Interviewer: The target is sheep interleukin-4: HKCDITLEEIIKTLNILTSRKNSCMELPVADVFAAPKNATEKETFCRAGIELRRIYRSHMCLNKFLGGLDRNLSSLASKTCSVNEAKTSTSTLRDLLERLKTIMREKYSKC

The starting antibody Fv, with heavy (HC) and light (LC) chains each numbered sequentially, is: VH: QVQLVQSGAEVKKPGASVKVSCKAFGYTITDYDMHWVRQAPGQGLEWVGWIDPDDGKTRYAQKFQGRVTMTRDTSISTAYMELSRLRSDDTAVYYCARDLSSTTPAPASWGQGTMVTVSS VL: DIQMTQSPSSVSASVGDRVTIACQASQYNVAIVNWYQQRPGKAPQLLIYKESTLQSGVPSRFSGSGSGTDFTLTINSLQPEDFATYYCQQSGKGLFTFGGGTKLEIK

Predicted structure:
Amino acid sequence: HKCDITLEEIIKTLNILTSRKNSCMELPVADVFAAPKNATEKETFCRAGIELRRIYRSHMCLNKFLGGLDRNLSSLASKTCSVNEAKTSTSTLRDLLERLKTIMREKYSKC
Amino acid sequence: QVQLVQSGAEVKKPGASVKVSCKAFGYTITDYDMHWVRQAPGQGLEWVGWIDPDDGKTRYAQKFQGRVTMTRDTSISTAYMELSRLRSDDTAVYYCARDLSSTTPAPASWGQGTMVTVSS
Amino acid sequence: DIQMTQSPSSVSASVGDRVTIACQASQYNVAIVNWYQQRPGKAPQLLIYKESTLQSGVPSRFSGSGSGTDFTLTINSLQPEDFATYYCQQSGKGLFTFGGGTKLEIK
């Protein structure tokens, strides 16, 4: 299996974001990994993209990094995903990025 | 309990090839990637490559590309590493090592090592 | 390829000391970082995987941390059996790279 350049760019962006101090990292996001329980990985990435867009469009912080991450993540995500209006727990941007990093690092180590 | 048992020491002349074997006990060899790592006398660890024994897919360090071939025989639970066109700086102990899990790429269970000496 | 620069190359310490070993990746595309212990004449042993998770059977005096490109292994309250060489290792792009090693000598 060939390493995708998109995956390499995602890893770089996540390593940079998670190694820096920035108060925007504590902003609340939906916990896309908590629900729905039966979501596919592609659907989970799609919902993560929605949360990233909310942050960089509404708060105008980390825009370059989050915008780039969103665009690269979109190539691994489903084109659309339903937004379940049923209650989901909240998390922080930091937690979202750390959990994405865990998934992506394992993929990048196995390519 | 997991155990990896390697073939015995080899002495080779420059230009020859060597094939080291690694027999797995205590687990199903096709479930985990197998790494090969070498260590020249007094030197550090150097990764050579890995093989997925299930389908035979391999990845090699750039330094060894074109000179190393990793194979396996699943019927006898054995992985192999063959290094060709040997040079004196290929003198090293060669280890096989199994990944910790299918999802965590971390060589965790190690063979006893095979000394390969290349003398001019 | 990602290079792992390990420091110091050697250290002498007393039983009971705290020792910290550092490892730095050359690029931000580093993936999973693991740590190994190798006693003289023995095969390496996995100590820590995924930067901070202790392998089964490893004493709690060992700990690992790091993010971005900077990673550390810490041994609290050094014991005589900790005399060994330590290696970091990363697995980016499906390629594995070891650091140069740190030889720990106990006074």

Designer: All structures and binding effects here are computed, not measured.

Interviewer: What does LC p.Phe96Arg do?

Designer: It is expected to enhance affinity, and this variant becomes the parent sequence. In CDR-L3, phenylalanine only grazes target Ser109, whereas arginine hydrogen-bonds to its backbone. A long hydrogen-bond donor seems to suit this spot, even though HC Asp99 loses its salt bridge to target Lys110.

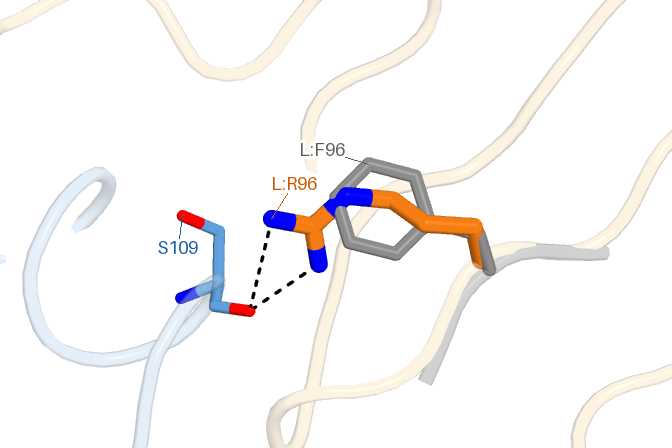
LC p.Phe96Arg near target Ser109, with the old binder overlaid on the new pose, the old side chain gray, the new orange and the target blue. Dashes in these pictures mark polar contacts in a single prediction; the text follows the consensus of the predictions, so the two can differ.

Interviewer: And LC p.Arg96Ser?

Designer: That scores below the parent sequence, so arginine stays. Serine is probably too short to reach the backbone of target Ser109. That hydrogen bond disappears, as does the salt bridge from HC Asp33 to target Lys110.

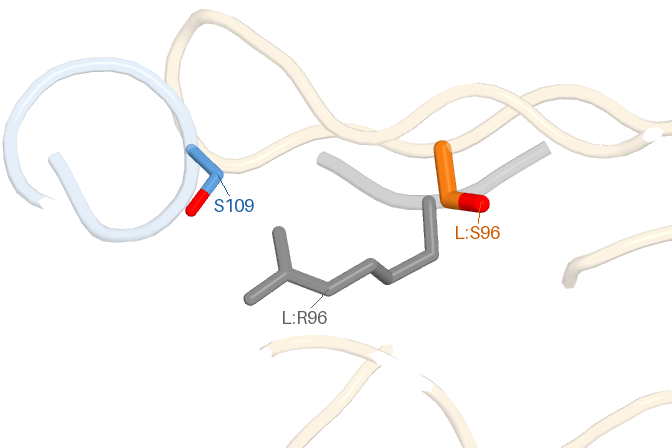
LC p.Arg96Ser near target Ser109.

Interviewer: What about HC p.Thr28Asn + HC p.Thr58Ile + LC p.Asn29Thr + LC p.Gln55Ala?

Designer: The combination is computed to be favorable, and all four edits carry forward. These positions, in CDR-H1, H2, L1 and L2, make no lasting target contact before or after. The contacts don't explain the gain, and no single edit can take credit.

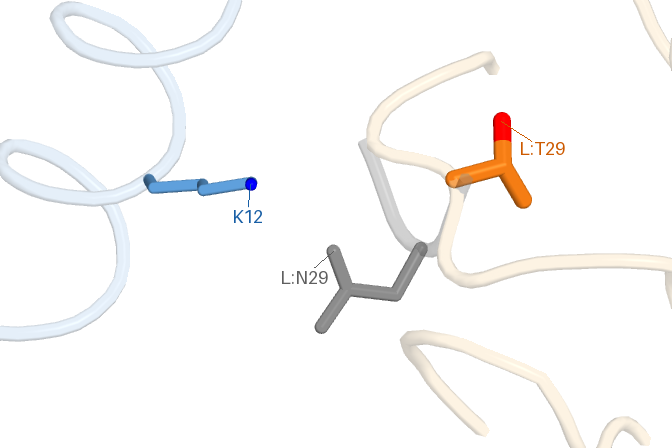
LC p.Asn29Thr near target Lys12.

Interviewer: How does HC p.Ser102Leu + LC p.Val33Ile + LC p.Arg96Ile fare?

Designer: This variant is expected to be a much weaker binder and is dropped. HC Leu102 in CDR-H3 gains a backbone hydrogen bond to target Lys110, and LC Ile33 brushes target Arg105. However, LC Ile96 cannot replace arginine's bond to target Ser109, and target Lys110 loses its salt bridges with HC Asp33 and HC Asp52. Those losses plausibly dominate.

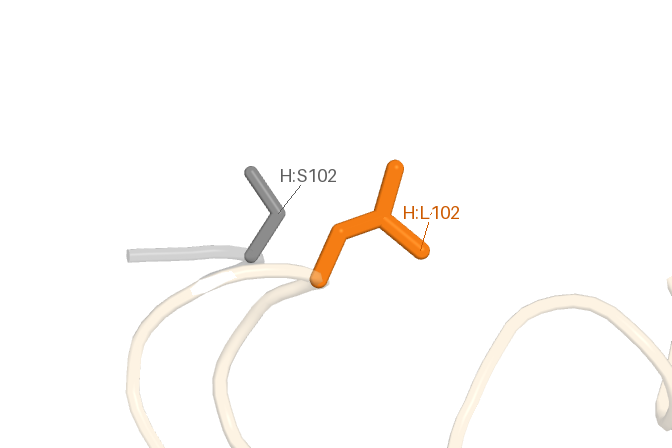
HC p.Ser102Leu, with no target residue close enough to draw.

Interviewer: What happens with LC p.Ile32Asp?

Designer: It is computed to be about neutral, so isoleucine stays. This CDR-L1 position trades packing against target Arg105 for a salt bridge with it, while LC Ala31 loses its backbone hydrogen bond to that arginine. The new charge pair may merely offset what is lost.

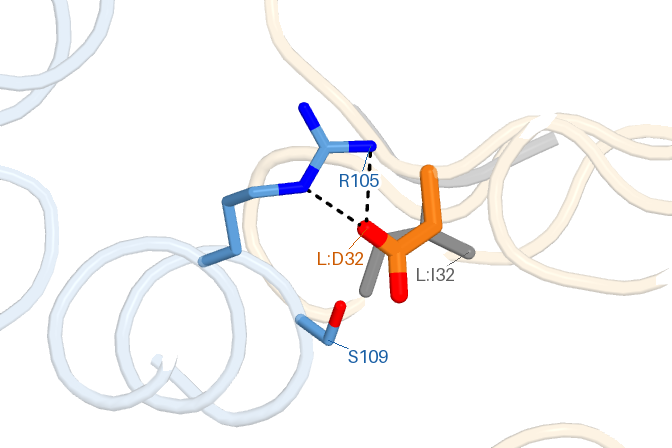
LC p.Ile32Asp near target Arg105 and Ser109.

Interviewer: And HC p.Arg59Ile + LC p.Tyr28Glu + LC p.Lys93Ser + LC p.Gly94Tyr?

Designer: That scores far below the parent sequence and is discarded. No reliable binding arrangement emerges, so only the old contacts offer clues. HC Arg59 hydrogen-bonds to the backbone of target Cys111, LC Tyr28 rests against target Lys12, and LC Lys93 pairs with target Glu8. LC Gly94 bonds backbone to backbone with target Tyr108 and Ser109, a close approach that tyrosine might obstruct. Any of these edits could contribute.

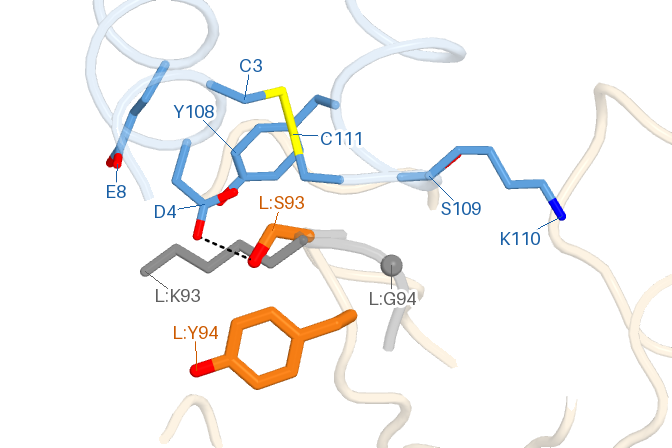
LC p.Lys93Ser + LC p.Gly94Tyr amid target residues including Glu8, Tyr108 and Ser109.

Interviewer: What comes of LC p.Ile32Tyr + LC p.Gly92Val + LC p.Gly94Asp + LC p.Arg96Tyr?

Designer: The set is expected to reduce affinity sharply and is not kept. Its placement on the target is uncertain. It replaces the isoleucine against target Arg105, the arginine bonded to target Ser109, and CDR-L3 glycines beside target Tyr108 and Ser109. Side chains at those glycine positions may crowd or reshape the loop, but the edits' effects cannot be separated.

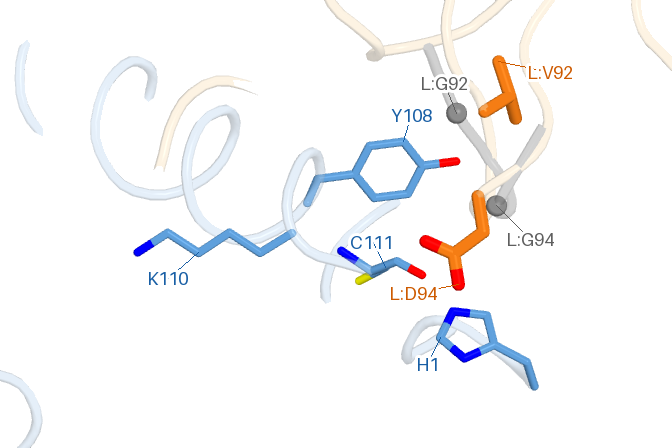
LC p.Gly94Asp + LC p.Gly92Val near target His1, Tyr108, Lys110 and Cys111, with the old binder overlaid on the new pose.

Interviewer: How about HC p.Lys57Asp + LC p.Tyr28Trp + LC p.Ser91Leu + LC p.Gly94Ile?

Designer: It is computed to be strongly unfavorable and is set aside, again without a trustworthy complex. In the parent sequence, HC Lys57 only skims target Lys110, and LC Ser91 skims target Ser109. LC Gly94 makes backbone bonds, and all its replacements come with steep predicted losses. That makes it a suspect, although it never changes alone.

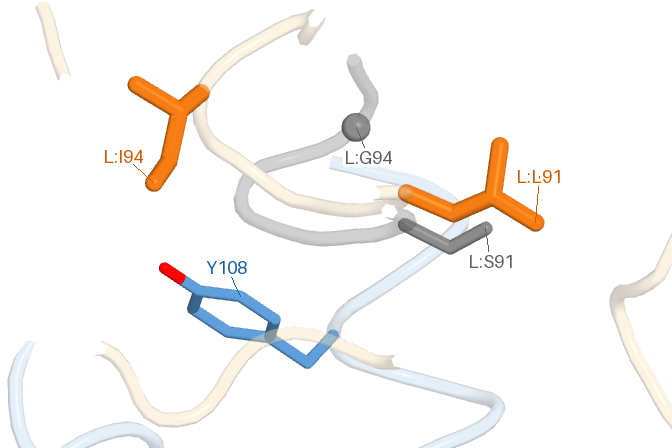
LC p.Gly94Ile + LC p.Ser91Leu near target Tyr108, with the old binder overlaid on the new pose.

Interviewer: What does LC p.Tyr28Trp do by itself?

Designer: It scores about level with the parent sequence, which stays unchanged. Tyrosine lies against target Lys12, while the larger tryptophan makes only glancing contact. This CDR-L1 packing seems to matter little, and the edit alone does not account for the previous variant's fall.

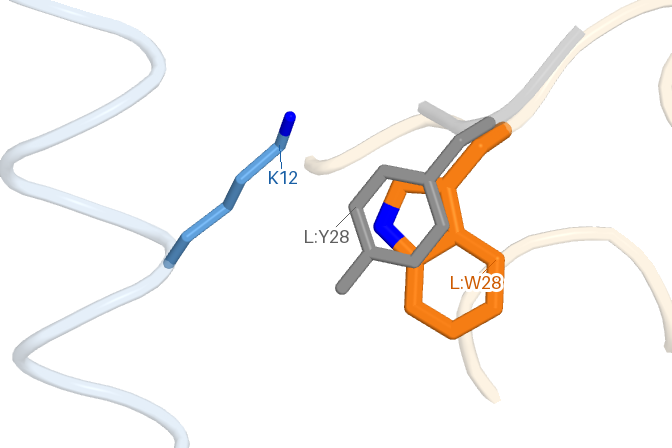
LC p.Tyr28Trp near target Lys12.

Interviewer: And HC p.Asn28Thr + LC p.Val33Ile + LC p.Arg96Val?

Designer: This variant is expected to be a weaker binder and is dropped. HC Thr28, like the asparagine, has no stable target contact, and LC Ile33 just reaches target Arg105. LC Val96 loses the hydrogen bond and packing with target Ser109. That is the likeliest cause, consistent with the serine result, though it isn't isolated here.

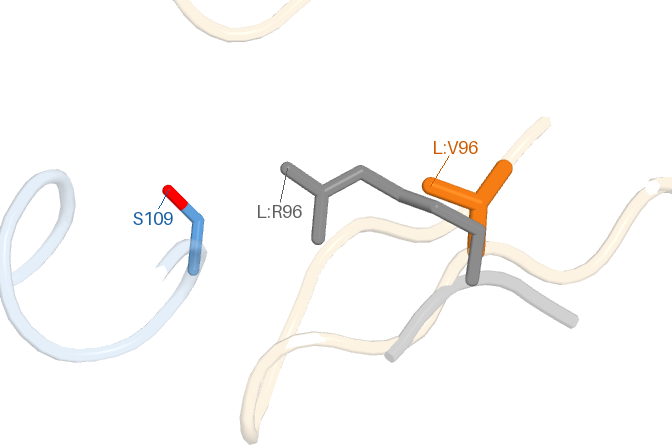
LC p.Arg96Val near target Ser109.

Interviewer: What about HC p.Pro53Asp + HC p.Ser102Leu + HC p.Thr104Lys?

Designer: Together they are expected to enhance affinity, and all enter the parent sequence. HC Asp53 in CDR-H2 and HC Lys104 in CDR-H3 make faint new contacts with target Lys110 and Glu106, respectively. HC Leu102 grazes target Lys110, where serine grazes target Glu106. Elsewhere, LC Tyr49 gains a hydrogen bond to target Glu106, while HC Asp52 loses its salt bridge to target Lys110. Better charge matching may explain the gain.

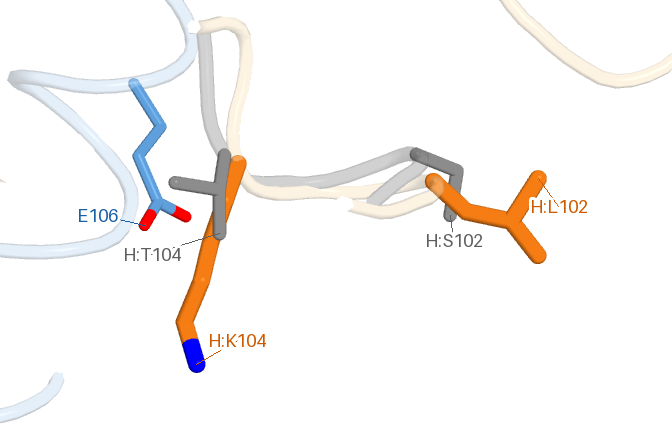
HC p.Ser102Leu + HC p.Thr104Lys near target Glu106, with the old binder overlaid on the new pose.

Interviewer: How does HC p.Pro107Glu compare?

Designer: It scores slightly above the parent sequence and is kept. Neither residue at this CDR-H3 position holds a target contact, so the effect is probably indirect. Target Glu106 exchanges its contacts with HC Pro105 and LC Tyr49 for packing with HC Thr103 and a salt bridge with LC Lys50. Removing proline may let the loop settle differently.

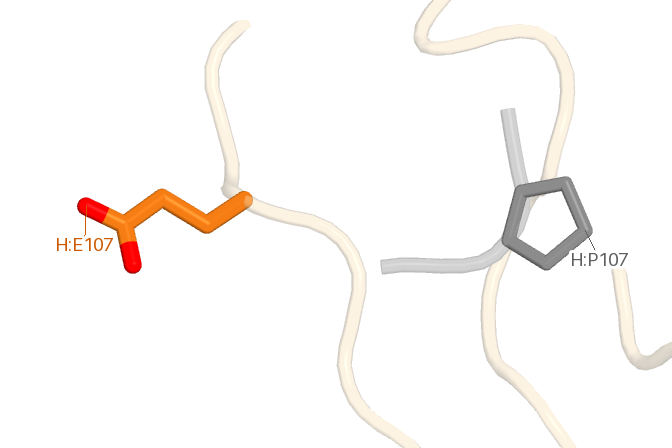
HC p.Pro107Glu, with the old binder overlaid on the new pose and no target residue close enough to draw.

Interviewer: And LC p.Glu51Arg?

Designer: That is expected to reduce affinity greatly, so glutamate stays. In CDR-L2 it forms a salt bridge with target Arg105. Arginine would put like charges together, which probably explains why no dependable complex is predicted.

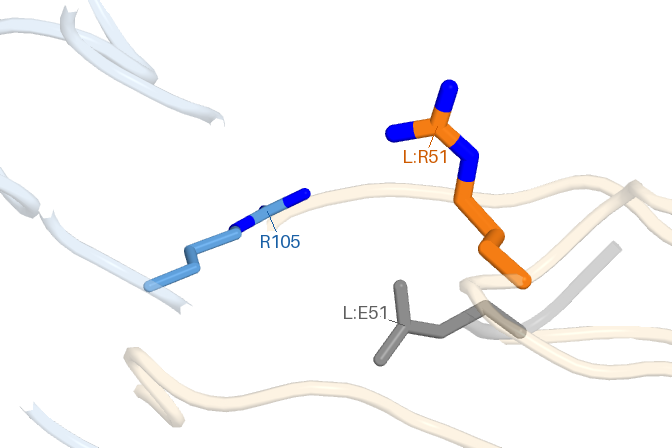
LC p.Glu51Arg near target Arg105.

Interviewer: What does HC p.Asp53Glu do?

Designer: It is expected to leave affinity about unchanged and isn't adopted. In the current parent sequence, aspartate forms a salt bridge with target Lys110, which the longer glutamate hardly contacts. The retained charge may compensate, as may new hydrogen bonds from HC Lys57 to the backbone of target Lys110 and Cys111.

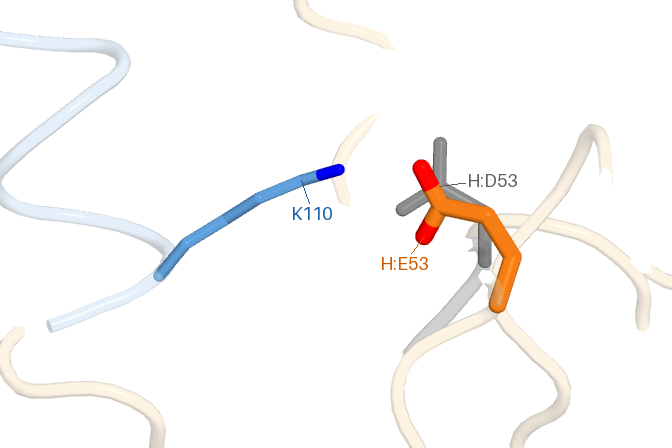
HC p.Asp53Glu near target Lys110.

Interviewer: What about LC p.Val30Ile?

Designer: It is computed to be roughly neutral, and valine remains. Both residues nestle from CDR-L1 against target Glu8, Ile11 and Tyr108, with a backbone hydrogen bond to target Arg105. Isoleucine loses the packing with target Lys12, so its extra bulk seems tolerated without adding anything.

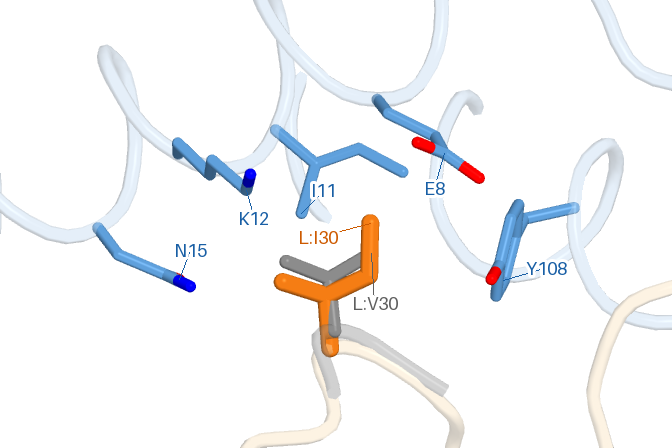
LC p.Val30Ile among target Glu8, Ile11, Lys12, Asn15 and Tyr108.

Interviewer: And HC p.Asp53Pro?

Designer: This reversion is computed to be unfavorable, so aspartate stays. Proline gives up the salt bridge to target Lys110, which also loses its contacts with HC Asp33 and HC Trp50. Since glutamate is tolerated, the position appears to favor negative charge, or a backbone free of proline's constraint, more than one exact salt bridge.

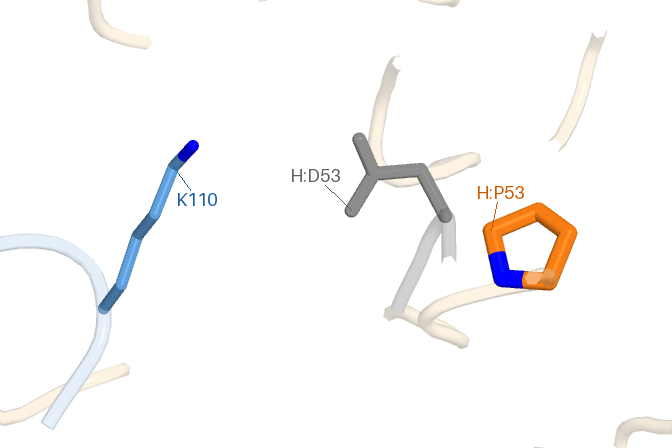
HC p.Asp53Pro near target Lys110.

Interviewer: Which design comes out best overall?

Designer: The one carrying HC p.Thr28Asn + HC p.Pro53Asp + HC p.Thr58Ile + HC p.Ser102Leu + HC p.Thr104Lys + HC p.Pro107Glu + LC p.Asn29Thr + LC p.Gln55Ala + LC p.Phe96Arg. It is expected to be a much stronger binder than the starting design, with moderate confidence in its predicted interface.

Its sequence is: VH: QVQLVQSGAEVKKPGASVKVSCKAFGYNITDYDMHWVRQAPGQGLEWVGWIDDDDGKIRYAQKFQGRVTMTRDTSISTAYMELSRLRSDDTAVYYCARDLSLTKPAEASWGQGTMVTVSS VL: DIQMTQSPSSVSASVGDRVTIACQASQYTVAIVNWYQQRPGKAPQLLIYKESTLASGVPSRFSGSGSGTDFTLTINSLQPEDFATYYCQQSGKGLRTFGGGTKLEIK

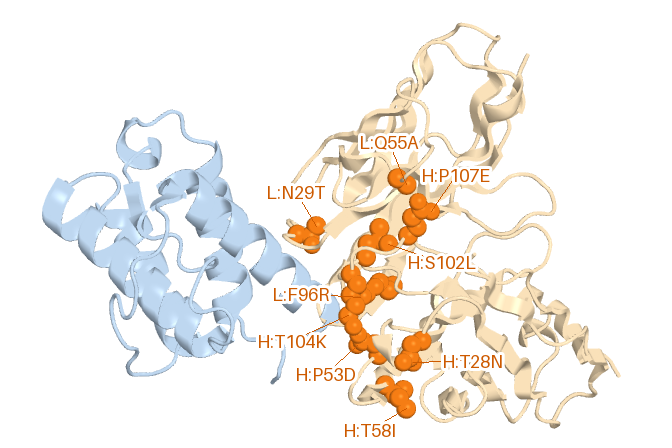
The whole final complex, with the target pale blue, the binder pale orange and side chains that differ from the start as orange spheres.

Interviewer: What does this target want from a binder?

Designer: The predictions favor matching charges and backbone hydrogen bonds around the target's C-terminal helix. Target Lys110 takes acidic HC Asp33 and HC Asp53, with aromatic HC Trp50 alongside. Target Arg105 pairs with LC Glu51, target Glu106 with LC Lys50, and target Glu8 with LC Lys93. The long donors LC Arg96 and HC Arg59 reach the backbone of target Ser109 and Cys111, respectively. Compact nonpolar LC Val30, LC Ala31 and LC Ile32 cover the patch around target Ile11, Arg105 and Tyr108.

The predictions argue against a positive charge at LC position 51, short or nonpolar replacements for LC Arg96, and proline at HC position 53. More tentatively, they favor keeping LC Gly94 and avoiding added bulk where CDR-L3 meets the target's backbone.